# Replacements in a minibinder against DNA repair protein RecO

Target, bacterial RecO: MTFKSEAFVLKTKAFKDADRFYYLFTPHEGMVTAVLKSAAKSGSKLAGHLPVFAKVRVMIGRGKIDHLAGVELVEDFPNLRNDLKNLALASSIAEIFLNDFSFGQKQAEFKLLNEVLFLLNNGTLESSAKLLLVRAFLWKFLALSGFSLPTFSISKTLLQLIREILKQPLVEVLNFSLSKELNKEWLQASQVYYQEVYDRPSQALKLFVYG

Starting binder: MSKTILEQTRELVAAPDFEDKLEYWSDAADAIKRVYEGDDEGMPEDVKQGIRVFRLAEAIVRGR

Backbone model:
């Protein structure tokens, strides 16, 4: 049995001598793991179309271990890999999806992932703007995952900001006018929200909220 | 002609803000390595060299 899907390549893992597992986030099946034999060997044609963080179309053969039968590169996102800050942030985003075990359709999460990777790749953003962007991504992702707003006290102004962030496309967060005081409150609230949702700090998520 | 790993490491150790950002870049390097789990062949060469340089510089500073 085979199936076709769009996917993001979120992680690779070495397997045996030259084989590679690919962790693929799909809109209808969520995370799918598939093996590509001889992926690490020189001249692998399919592996050349599977850079980490790329958007791809895949054909997956189901079995005891699912395998990659076909790949089409849709969007490479090369600037996620040629800038260490971007690569660190994209890696941290990927770990959020890799650790999400919620069930159901993932089309909204797929769209949000596309938004954040596109903006990191194309935005030519200063470091502070990148951090603002990925912080907003975290709040949107947690809302999509069914987490309620934090139980701790936050100002009415911050609550209004968060509600607006959840309504608007991710790119509009970059156009928001935040006072220094509101931005500081939002950072602190993000740190508390992160700690309330996750039992222990993920090192990946530290890059968003403490950075 | 590019700089050697040793030259890049010495420059990084001498950088004025390196020690202040040590934990951040250590966490960043770890996050990247988890995404390419045991798969250095899949990691871009410039990134591999940057992480190698960082880890050497980190070892020098932490060993003092």
């Amino acid at each position: 049995m085979t199936f076709k899907s769009e996917a993001f390549v979120l992680k690779t893992k070495a397997f045996k001598d030259a084989d590679r597992f690919y962790y693929l986030f799909t809109p209808h099946e969520g995370m799918v793991t598939a093996v590509l034999k001889s992926a690490a060997k020189s001249g692998s044609k399919l592996a050349g179309h599977l850079p980490v963080f790329a958007k791809v179309r895949v054909m997956i053969g189901r079995g005891k271990i699912d395998h990659l039968a076909g790949v089409e590169l849709v969007e490479d996102f090369p600037n996620l890999r040629n800038d260490l800050k971007n690569l660190a942030l994209a890696s941290s985003i990927a770990e959020i999806f890799l650790n999400d075990f919620s069930f159901g359709q993932k089309q909204a999460e797929f769209k949000l992932l596309n938004e954040v990777l596109f903006l990191l790749n194309n935005g030519t953003l200063e470091s502070s703007a990148k951090l603002l962007l990925v912080r907003a991504f975290l709040w949107k992702f947690l809302a999509l995952s069914g987490f309620s707003l934090p139980t701790f006290s936050i100002s009415k102004t911050l609550l209004q900001l968060i509600r607006e962030i959840l309504k608007q496309p991710l790119v509009e967060v970059l156009n928001f006018s935040l006072s220094k005081e509101l931005n500081k409150e939002w950072l602190q609230a993000s740190q508390v929200y992160y700690q309330e949702v996750y039992d222990r700090p993920s090192q990946a998520l530290k890059l968003f909220v403490y950075g | 002609m590019s700089k050697t790993i040793l030259e890049q490491t010495r420059e990084l150790v001498a950088a004025p803000d390196f020690e202040d950002k040590l934990e951040y870049w250590s966490d960043a390097a770890d996050a990247i390595k988890r995404v390419y789990e045991g798969d250095d062949e899949g990691m871009p060469e410039d990134v591999k060299q940057g992480i190698r340089v960082f880890r050497l510089a980190e070892a020098i500073v932490r060993g003092r």

Every structure and effect described here came from computational prediction, not measurement.

## Threonine in place of Trp25, tyrosine in place of Ala31

As long as these two helix 2 replacements were included, the binder was predicted to underperform the starting design, which remained the baseline. Trp25 had rested against RecO's Leu84 and Lys85, whereas threonine found no steady partner. Tyr31 reached target Ser91, Ser92 and Glu95, where alanine had only grazed the serines. Neither replacement could be blamed separately.

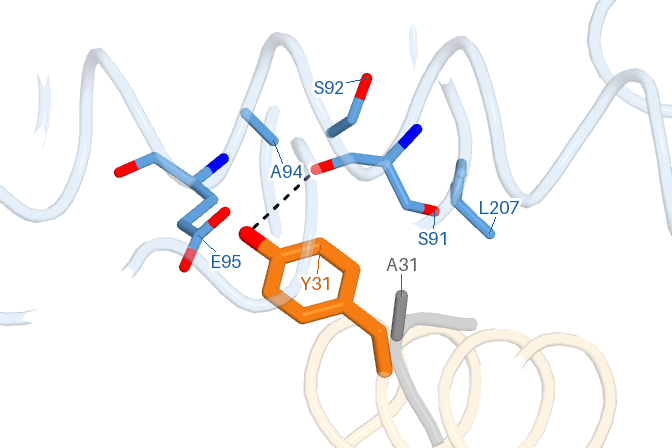
Tyrosine (orange) in place of Ala31 (gray), with target residues including Ser91, Ser92 and Glu95 in blue. Throughout, dashed lines are the polar contacts of just the one model drawn; some don't hold up in repeat predictions, and the text doesn't count them.

## Phenylalanine in place of both Tyr24 and Val35

Judged against the baseline, this helix 2 pair conferred diminished predicted binding. Phe24 kept target Leu207 and added Tyr210. Val35 had touched RecO's Phe53 and Ser91 and made a backbone hydrogen bond with its Thr12. Phe35 bonded to target Lys11 instead and spread toward Ala94, Glu95 and Leu98. The binder shifted, perhaps to accommodate the larger ring.

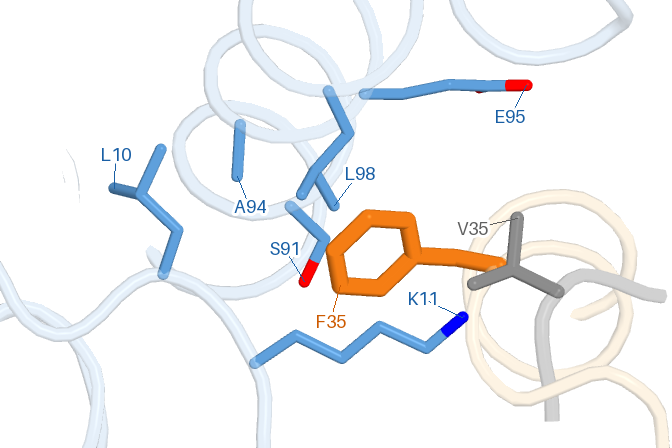
Phenylalanine in place of Val35 near target Lys11, Ser91 and Leu98, with the old binder overlaid on the new pose.

## Glutamate in place of Gly42

When this loop replacement was made, predicted binding went down sharply. Glycine had only brushed RecO's Arg20, while glutamate formed a salt bridge with it, so the contacts did not explain the loss. Possibly the loop needed a backbone conformation that glycine adopts more easily.

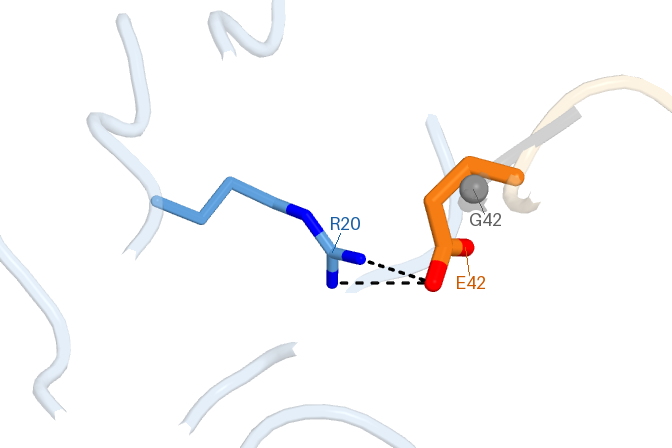
Glutamate in place of Gly42, beside target Arg20.

## Lysine in place of Glu37

Once lysine was introduced at this loop position, the modelled interaction weakened greatly. Glu37 had formed salt bridges with RecO's Lys11 and Lys13 and backbone hydrogen bonds with Thr12 and Ala14 on the same strand. Lysine held none of these, and the binder's Val35 also lost its backbone bond. A positive charge facing two lysines probably drove the loop off the strand.

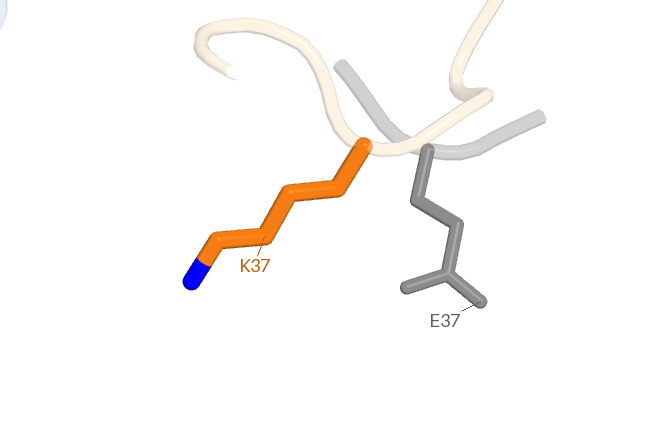
Lysine in place of Glu37, with the old binder overlaid on the new pose and no target residue near enough to draw.

## Alanine in place of Tyr24

Bearing alanine here in helix 2, the mutant was predicted to bind with about unchanged strength. Tyrosine had lain against RecO's Leu207, which alanine hardly reached, suggesting that the ring contributed little. The baseline kept Tyr24.

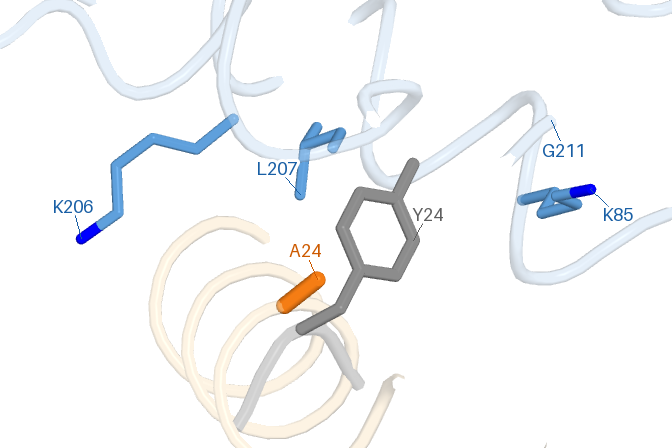
Alanine in place of Tyr24, near target Lys85, Lys206 and Leu207.

## Valine in place of Ile32

With valine included at this helix 2 site, the binder was expected to track the baseline closely. Isoleucine had touched RecO's Leu87 and Ala88; the shorter valine kept only Leu87, which apparently sufficed. Other contacts were traded, including new ones from binder Asp46 to target Arg81 and Asn82. Valine was not carried forward.

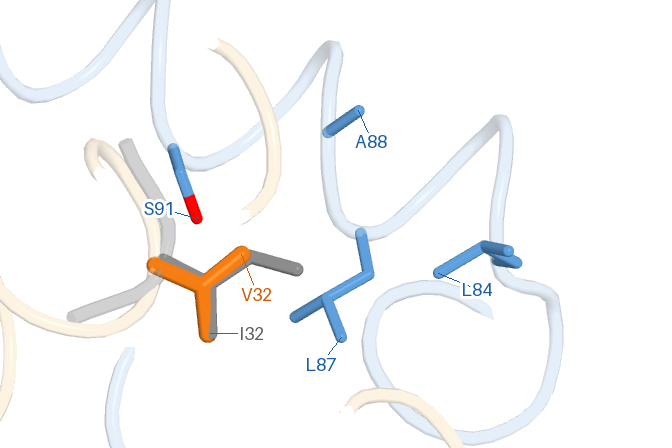
Valine in place of Ile32, near target Leu84, Leu87 and Ala88.

## Tyrosine in place of Trp25

Compared with the baseline, tyrosine here conferred improved predicted binding, and this mutant became the new baseline. Tyr25 gave up tryptophan's contacts with RecO's Leu84 and Lys85 and made no lasting ones itself. However, the binder's helix 3 now brought Val53 and Phe54 against target Leu84, and Asp46 against target Asn82. The smaller ring on helix 2 may have let its neighbouring helix settle onto the target.

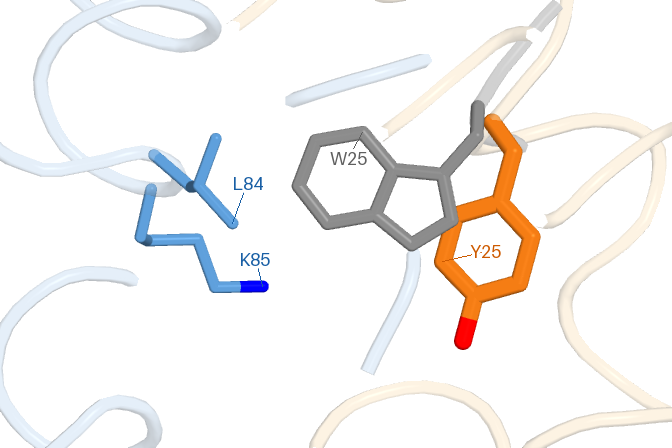
Tyrosine in place of Trp25, near target Leu84 and Lys85.

## Lysine in place of Tyr36

When lysine took this loop position, computed binding went down steeply, and the replacement was dropped. Tyr36 had covered RecO's Val52, a hydrophobic partner plausibly ill suited to a charged side chain. The mutant could not be placed reliably on the target, so its contacts remained uncertain.

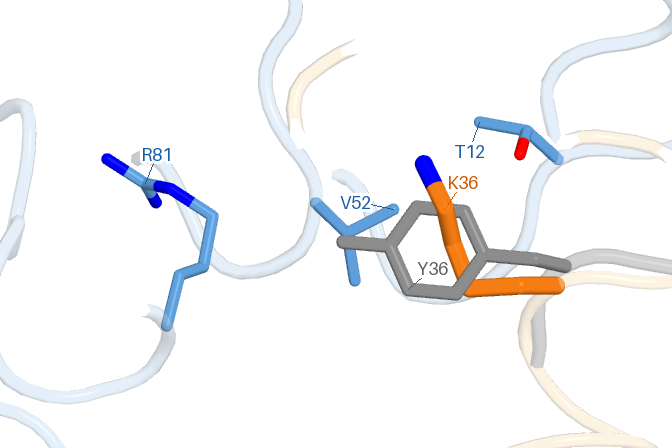
Lysine in place of Tyr36, with target Thr12, Val52 and Arg81.

## Phenylalanine in place of both Tyr24 and Val35, alongside Tyr25

Once this pair was introduced into the Tyr25 baseline, the predicted interaction weakened greatly. Phe24 exchanged target Leu207 for Lys85 while keeping Tyr210. Phe35 again moved its hydrogen bond from target Thr12 to Lys11, and the binder shifted. Its Arg34 lost a salt bridge to RecO's Glu95, and its Tyr36 left RecO's Val52. Bulk at position 35 seemed the likelier cause, although that replacement was never tested alone.

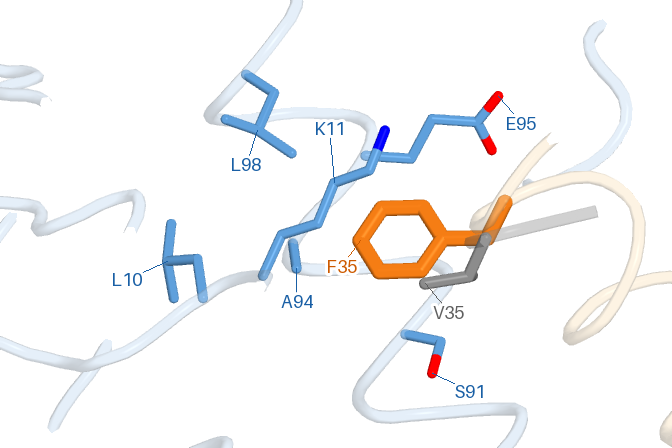
Phenylalanine in place of Val35 near target Lys11, Ala94 and Glu95, with the old binder overlaid on the new pose.

## Aspartate in place of Gly38, alanine in place of Val61

Bearing both replacements, the binder was predicted to bind more strongly, and both joined Tyr25 in the baseline. Loop residue 38 only skimmed RecO's Ala14 before and after, and residue 61 in helix 3 had no stable target contact in either form. The binder's Asp39 gained a contact with target Lys13. Extra negative charge near that lysine-rich strand may have helped, but the credit could not be divided.

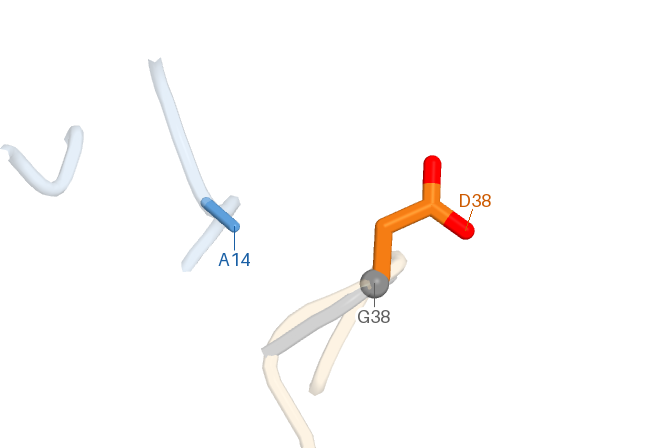
Aspartate in place of Gly38, beside target Ala14.

## Valine in place of Thr9, phenylalanine in place of Tyr24

As long as these two were included, predicted binding stayed close to the baseline, and neither was kept. Position 9 in helix 1 made no regular contact with RecO either way. Phe24 lay against target Leu207 and Tyr210 just as tyrosine had, suggesting that the hydroxyl was dispensable.

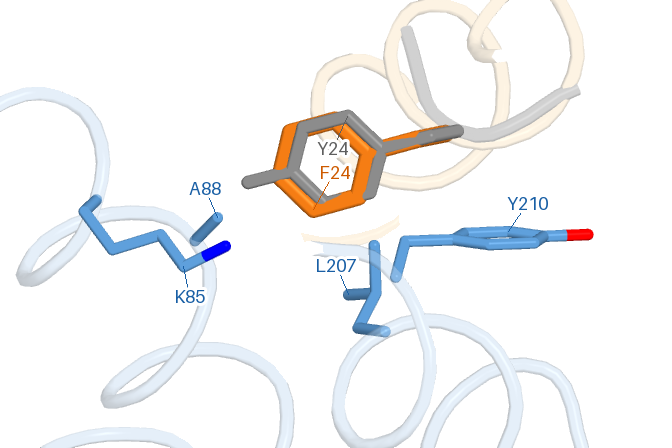
Phenylalanine in place of Tyr24, near target Leu207 and Tyr210.

## Leucine in place of Asp27

Judged against the baseline, this helix 2 replacement conferred essentially no change in computed binding and was set aside. Aspartate had touched RecO's Gln203, and leucine extended to Lys206 and Leu207 as well. The added hydrophobic contact with this target helix apparently brought no net benefit.

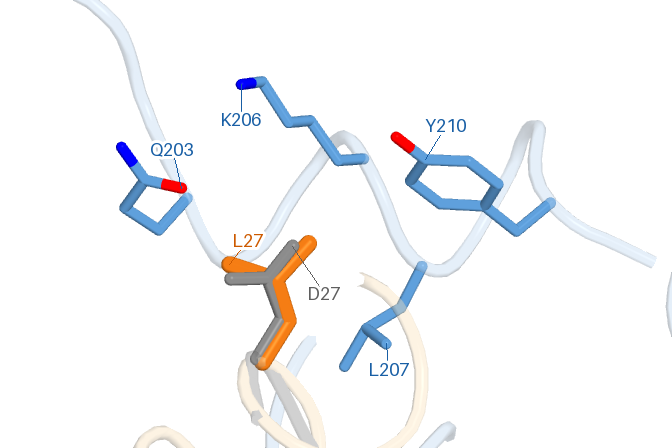
Leucine in place of Asp27, near target Gln203, Lys206 and Leu207.

## Aspartate in place of Pro16, glycine in place of Glu23

When these replacements were made, predicted binding stayed roughly put, and the baseline stood. Loop position 16 had no steady partner before or after. In helix 2, glycine removed Glu23's hydrogen bond to RecO's Tyr210, which seemed expendable, at least in this pairing.

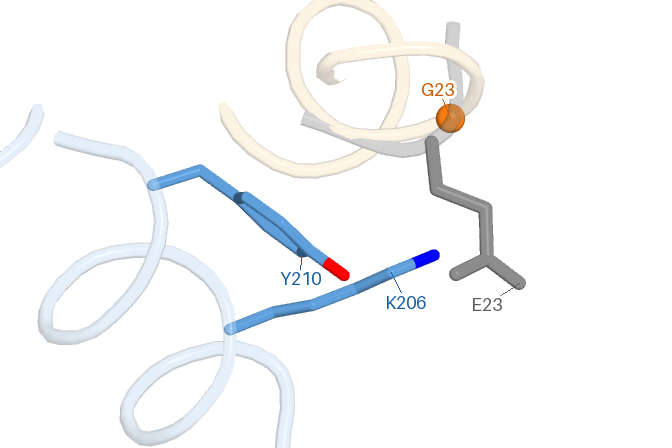
Glycine in place of Glu23, near target Lys206 and Tyr210.

## Leucine in place of Ile32

Once leucine was introduced, the modelled interaction weakened, so isoleucine stayed. Leucine retained target Leu87 and added Ser91, but the binder's Val35 lost that same serine, while its Asp46 and Phe54 left RecO's Asn82 and Ala88, respectively. Since valine had been tolerated earlier, this helix 2 site may have preferred a side chain branched at the beta carbon.

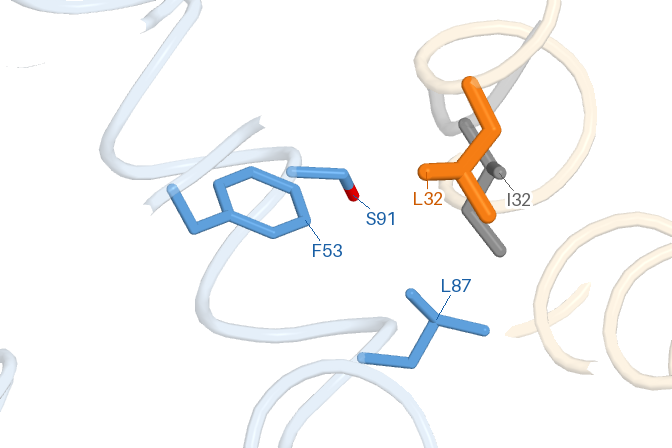
Leucine in place of Ile32, near target Phe53, Leu87 and Ser91.

## Tryptophan in place of Glu41

Bearing tryptophan in this loop, the mutant was predicted to bind less strongly and was not kept. Glutamate had scarcely reached RecO's Arg20 and Ala40, whereas the indole lay against both, plus target Ala14, Ala18, Asp19 and Ala39. Meanwhile, binder Asp39 lost target Lys13, and binder Asp46 lost target Arg81. Those losses, or the removal of an acid near a basic surface, may have outweighed the new packing.

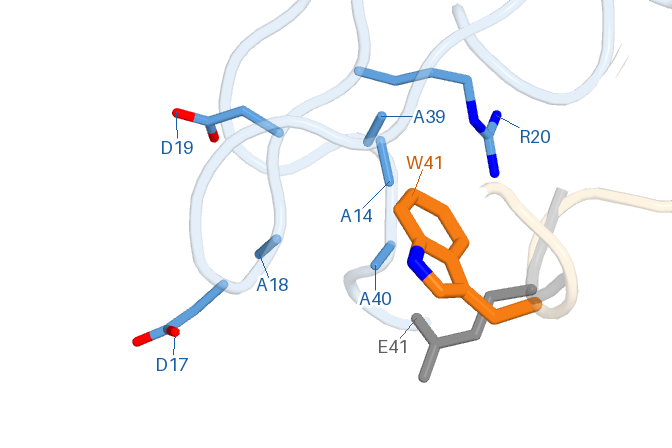
Tryptophan in place of Glu41, near target Ala14, Asp19, Arg20 and Ala40.

## The design with Tyr25, Asp38 and Ala61

The best design carried tyrosine in place of Trp25, aspartate in place of Gly38 and alanine in place of Val61. It was predicted to bind far better than the starting binder, with a confidently modelled interface.

Final binder: MSKTILEQTRELVAAPDFEDKLEYYSDAADAIKRVYEDDDEGMPEDVKQGIRVFRLAEAIARGR

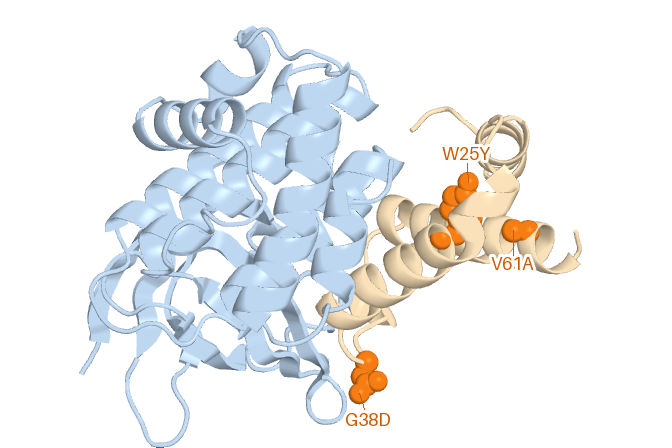
The final complex, with RecO pale blue, the binder pale orange and the replaced side chains as orange spheres.

The predictions favored an acidic binder loop laid along RecO's basic strands, with Glu37 pairing with target Lys11 and Lys13, and Asp39 with target Arg20. Beside it, they favored a compact Val35 bonded to the backbone of target Thr12, an aromatic Tyr36 on target Val52, and a beta-branched residue 32 on target Leu87. The best design also kept Arg34 paired with RecO's Glu95 and, with tyrosine at binder position 25, set the hydrophobic Val53 and Phe54 against RecO's Leu84.

Binder positions 23, 24 and 27 appeared tolerant. The predictions disfavored lysine at 36 or 37, glutamate for Gly42, leucine at 32, tryptophan at 41, Thr25 combined with Tyr31, and both mutants carrying Phe35. Preserving the loop's fit and negative charge appeared to matter more than adding contact with larger side chains.